# Variants of a minibinder against a PadR-family regulator

The binder covered a mostly helical surface on the transcription regulator PadR N-terminal domain-containing protein from Bacillota. Exposed tyrosines and a proline formed the middle of this patch, lysines and arginines lined one side, and a loop carrying a leucine projected from its edge. The binder had 83 residues in three helices. All structures and binding outcomes described here were predicted by computer, and none was measured.

Target sequence: MDKSQMMKGILEGCILKIIDKSETYGYEIVEQLQRYGFADVKEGTLYPLLLRLEKKGLIAATFKPSPLGPKRKYYNLTEPGKEYVAGFYEVWNEVKQTVEEIFSEEAER

Starting binder: SNLTPEELEEREREAVFDIREPIVTLAGELIDRENRARGIDPDSEEGEEILMARLSEIAENLKKMNLAENPVIRKKLKARAAQ

Each variant was compared with its parent, the best design up to that point. All swaps were in the binder.

## 1. T25D

Binder T25, in helix 1, only grazed target L51 and K73. With aspartate there, the variant was predicted to bind more tightly and became the parent. D25 formed a salt bridge with target K73, which probably explained the gain, even though binder L77 lost its contact with target L68.

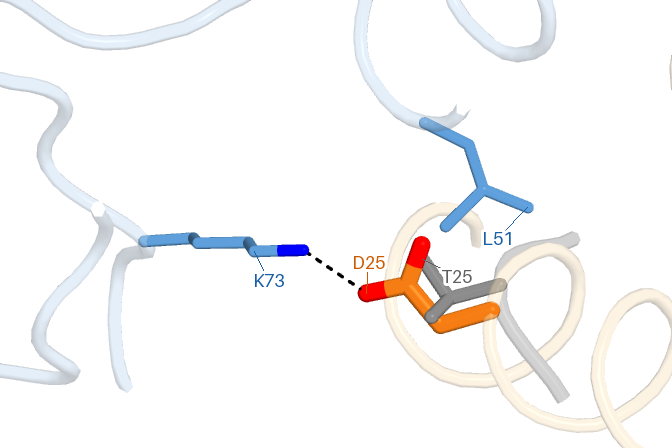
T25D beside target L51 and K73, with the old side chain in gray, the new one in orange and target residues in blue. Throughout, dashed lines are the polar contacts of just the one model drawn; only those that persist from model to model count as bonds in the text.

## 2. L55Y and R80W

Binder L55, in helix 2, lay against target P48 and L51, while R80, in helix 3, touched target G69. Predicted binding weakened, and the parent was kept. Y55 retained only P48, and W80 rested on target L68. Binder F17, L51 and M52 each lost a contact too, suggesting that one or both bulky rings disturbed the fit.

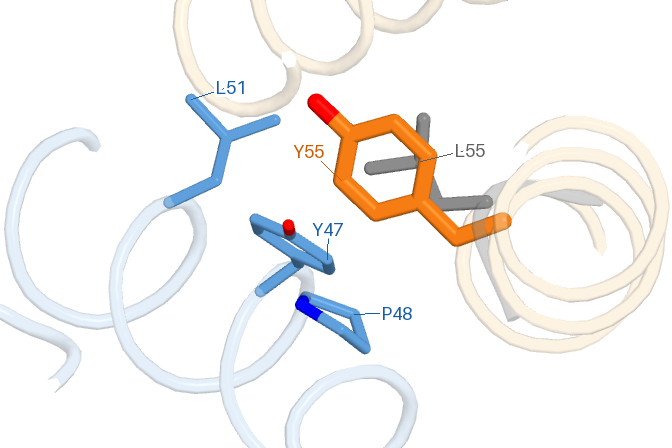
L55Y with target Y47, P48 and L51.

## 3. D25P and R80K

These swaps replaced binder D25, the partner of target K73, and R80, which met target G69. The variant was predicted to bind far more weakly and was dropped. It could not be placed reliably on the target. Proline removes the charge and tends to distort helices, although this pair alone could not show which swap mattered.

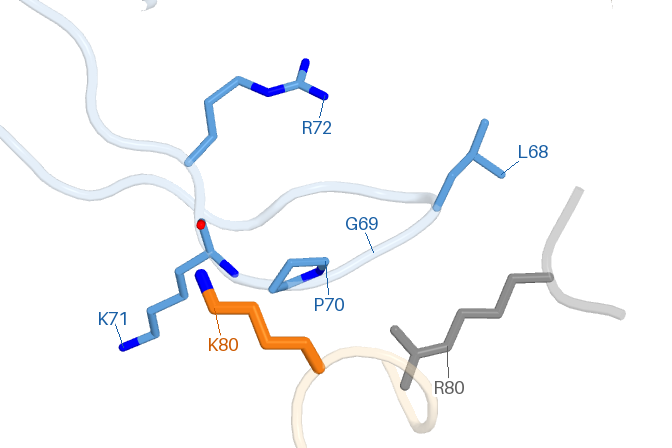
R80K, laid onto the parent's pose, with target L68, G69, P70, K71 and R72.

## 4. R13M and L51K

In helix 1, binder R13 lay against target Y27 and hydrogen-bonded to it; in helix 2, binder L51 touched target K55. Weaker binding was predicted, so neither swap was kept. M13 still touched Y27 but made no hydrogen bond, and K51 put a positive charge near K55. Either change could have been responsible.

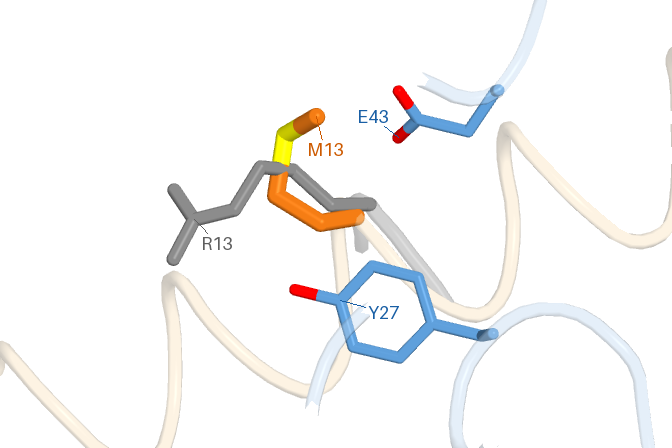
R13M with target Y27 and E43.

## 5. E14F and L55I

Binder E14, in helix 1, touched target Y25 and Y27, with a hydrogen bond to Y25 and a salt bridge to R72. Binder L55 covered target P48 and L51. Predicted binding fell sharply, and the parent stayed. No dependable bound structure emerged, so crowding by phenylalanine and a poor fit of the branched isoleucine remained only possibilities.

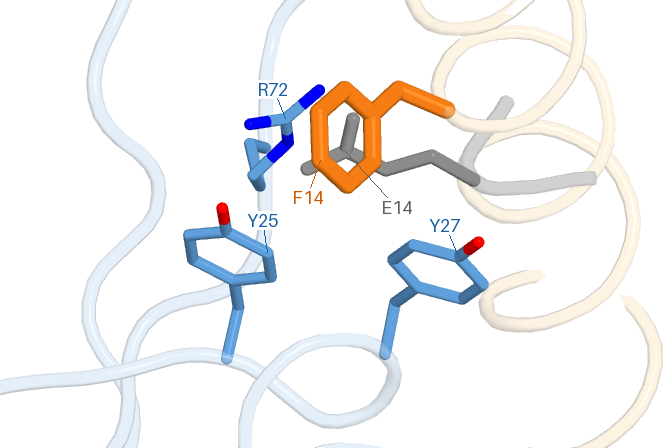
E14F with target Y25, Y27 and R72.

## 6. D25I and R80M

Binder D25, paired with target K73, and R80, next to target G69, both became hydrophobic. This variant was predicted to bind much more weakly and was set aside. Its position on the target was too uncertain to read contacts from. Isoleucine cannot form the K73 salt bridge, a plausible cost, but R80M may have contributed.

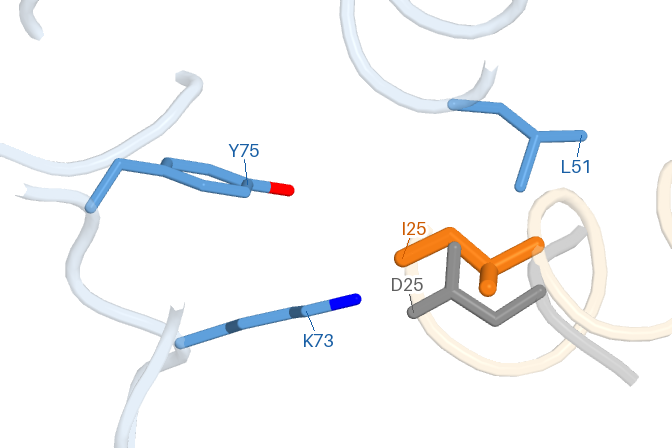
D25I with target L51, K73 and Y75.

## 7. E21Q and K63D

Binder E21, in helix 1, sat against target Y47 and K73 and hydrogen-bonded to Y75. Binder K63, in helix 2, hardly reached target K42. Together the swaps gave tighter predicted binding, and both were carried forward.

Q21 kept all of the glutamate's contacts, so these apparently needed no charge. D63 gained a hydrogen bond to the backbone of target G44, though it lay near the acidic E43. Binder R20 lost a salt bridge with E43, and F17 lost contact with target L46. The new hydrogen bond may have outweighed these costs, but neither swap was tried alone.

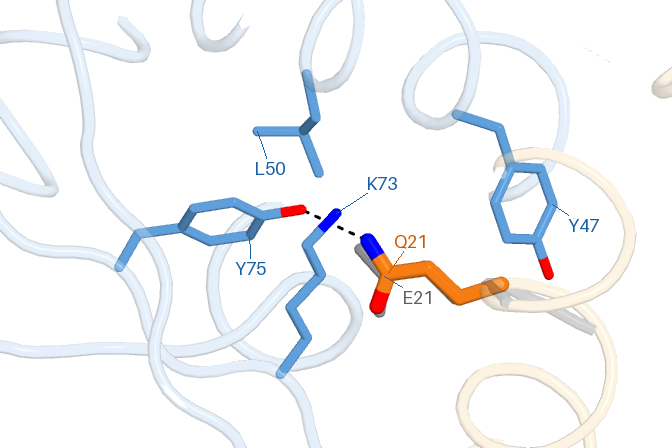
E21Q with target Y47, L50, K73 and Y75.

## 8. F17I

The ring of binder F17, in helix 1, nestled among target G26, Y27, E43 and Y47. The isoleucine variant was predicted to bind far more weakly and was discarded. I17 reached only Y27, and binder E10 and R13 lost their packing against that tyrosine. New contacts with target L68 did not compensate. The shorter, branched side chain probably could not fill the space left by the ring.

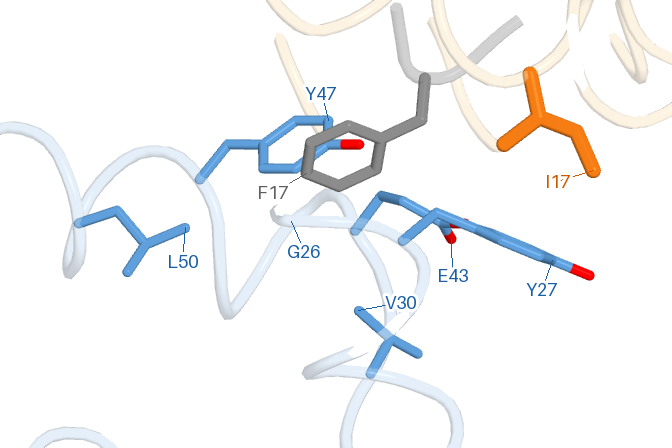
F17I with target G26, Y27, V30, E43, Y47 and L50.

## 9. D25P

Proline replaced binder D25, the salt-bridge partner of target K73, this time with no other swap. A large loss in predicted binding left the parent in place. P25 scarcely touched K73, and binder E14 lost its contacts with target Y25. Because variant 6 also fared badly with isoleucine here, the missing charge was a likely shared cause, perhaps compounded by proline straining the helix.

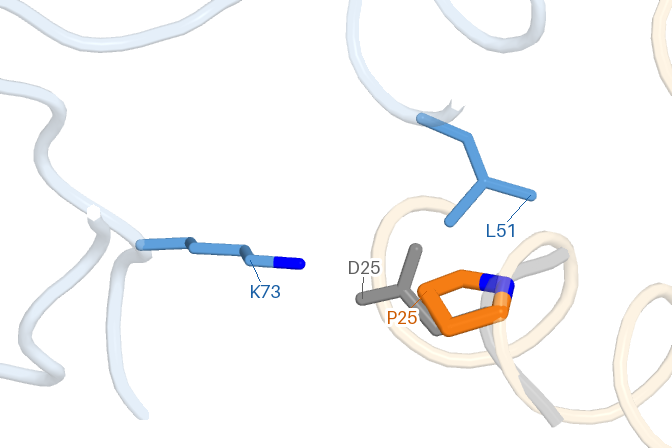
D25P with target L51 and K73.

## 10. R38Q

Binder R38, late in helix 1, had no lasting contact with the target. Predicted binding was essentially unchanged, and the parent was retained. Q38 made no stable contact either, as expected of a position outside the interface.

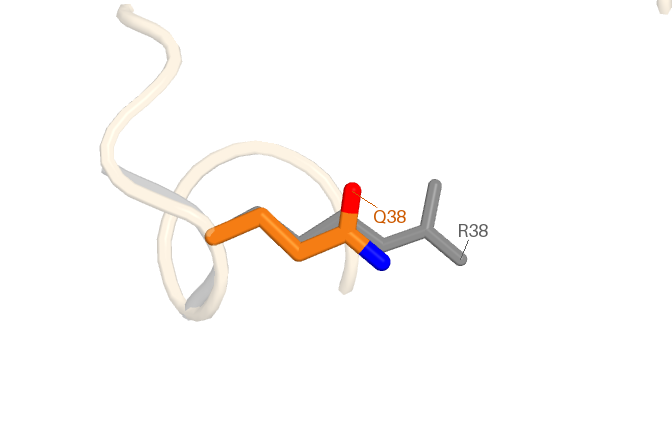
R38Q, with no target residue near enough to be drawn.

## 11. R13N and V16L

Binder R13 touched and hydrogen-bonded to target Y27, while V16, a turn further along helix 1, brushed target Y47. The variant was predicted to bind about as tightly as the parent and was not adopted. N13 still touched Y27, and L16 remained marginal. Both position 13 and binder E10 lost hydrogen bonds to Y27, suggesting that these were dispensable in this parent.

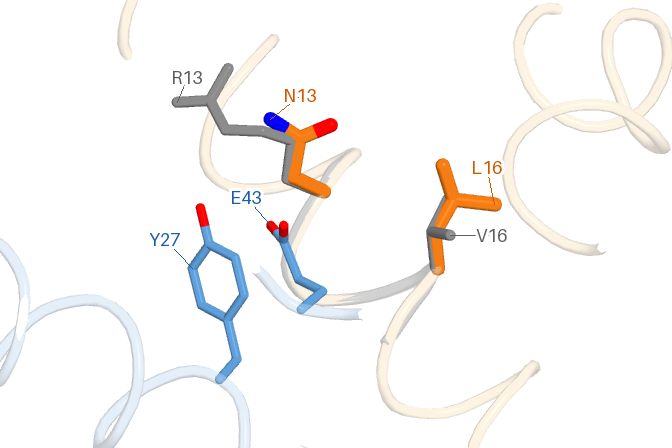
R13N and V16L with target Y27 and E43.

## 12. V16I and F17L

Binder V16 lay at the fringe of target Y47, and its neighbor F17 contacted target G26, Y27, E43 and Y47. Much weaker binding was predicted, and both swaps were dropped. I16 had no stable contact, L17 kept only Y27, and binder E10 came away from that tyrosine. The resemblance to F17I pointed to the missing aromatic ring as the main cause.

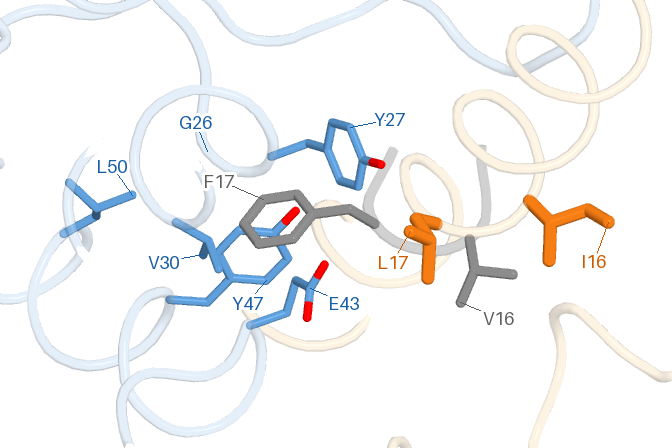
F17L and V16I with target G26, Y27, V30, E43, Y47 and L50.

## 13. E14A and R20M

Binder E14 touched target Y25, Y27 and R72, with a hydrogen bond to the first and a salt bridge to the last. Binder R20, also in helix 1, leaned on target Y47. The variant was predicted to bind more tightly and became the parent.

A14 kept only Y27, and M20 stayed on Y47. Binder R11 now reached target P67 and L68, and F17 regained target L46, although E10 lost its hold on target Y27. A small residue at 14 may have let the helix settle differently, or methionine may have suited the tyrosine ring better. The two effects could not be separated.

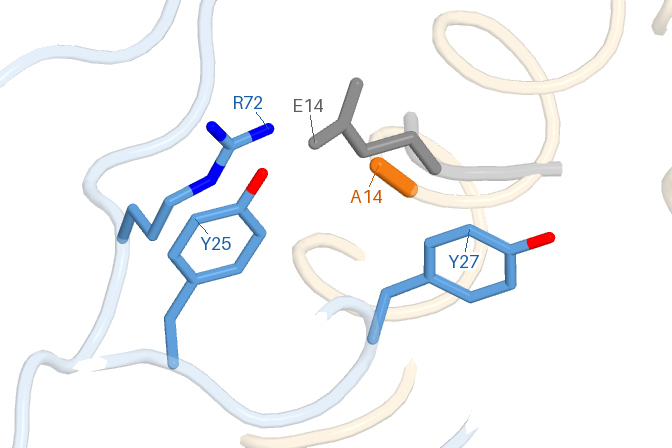
E14A with target Y25, Y27 and R72.

## 14. D18N and L77I

Binder D18, in helix 1, touched target P70 and formed a salt bridge with R72. Binder L77, in helix 3, rested on target L68. Predicted binding was far weaker, so the parent stood. The variant had no trustworthy bound arrangement. With E14 gone, D18 had supplied the only salt bridge to R72, and neutralizing it may have been costly, though L77I could not be excluded.

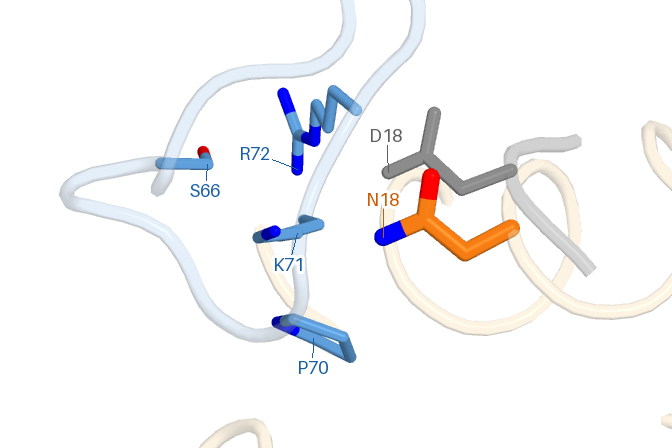
D18N with target S66, P70, K71 and R72.

## 15. E12I

Binder E12, in helix 1, made only glancing contact with target L68. The swap tightened predicted binding and was carried forward. I12 still hardly touched L68, and the only added contact was between binder E10 and target E31. A nonpolar neighbor might suit the leucine better, but the contacts did not clearly explain the gain.

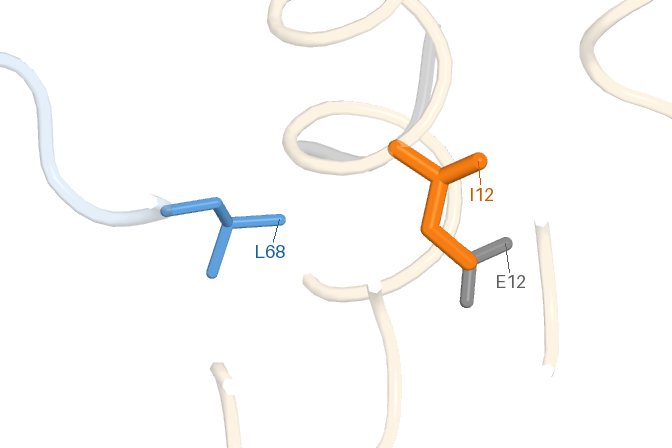
E12I with target L68.

## 16. I19V and L55K

Binder I19, in helix 1, lay on target P70, and binder L55 on target P48. This pair was predicted to bind much more weakly and was not kept. V19 still met P70, and the new lysine touched target P48 and L51, while binder R11 lost target L68 and D63 lost target K42. Placing a charge on a nonpolar patch was a likely penalty, though the smaller valine may have added to it.

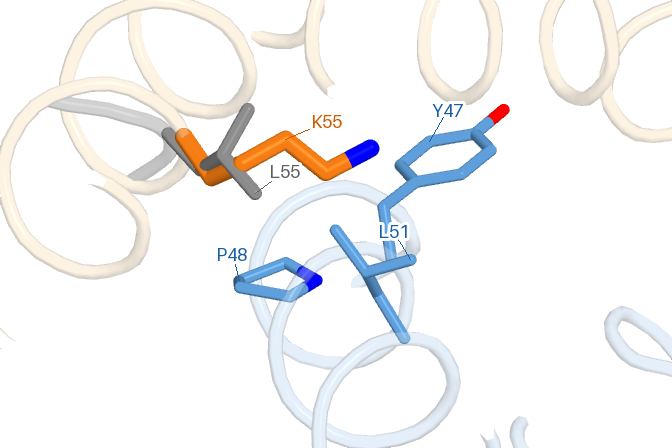
L55K with target Y47, P48 and L51.

## The final design and what the target favored

Variant 15 was the best design overall, carrying E12I, E14A, R20M, E21Q, T25D and K63D. It was predicted to bind far more tightly than the start, and its interface was modelled with confidence.

Final binder: SNLTPEELEERIRAAVFDIMQPIVDLAGELIDRENRARGIDPDSEEGEEILMARLSEIAENLDKMNLAENPVIRKKLKARAAQ

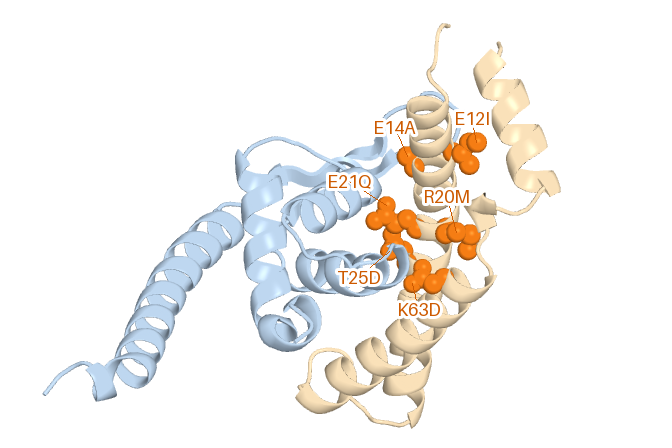
The final complex, with the target in pale blue, the binder in pale orange and side chains that differ from the start as orange spheres.

The predictions favored an interface carried mainly by helix 1, with an aromatic ring at binder position 17 between target Y27 and Y47. They favored an acid at 25 facing target K73 and, less certainly, another at 18 facing target R72. Isoleucine was preferred to glutamate at 12. Alanine at 14 with methionine at 20, and glutamine at 21 with aspartate at 63, were supported only as pairs. Leucine remained the safest choice at binder position 55, against target P48, although its replacements always came with a second swap.

The predictions argued against aliphatic replacements for binder F17, proline or loss of charge at 25, and possibly a lysine at 51 facing target K55. Glutamine at 38, away from the interface, made little difference.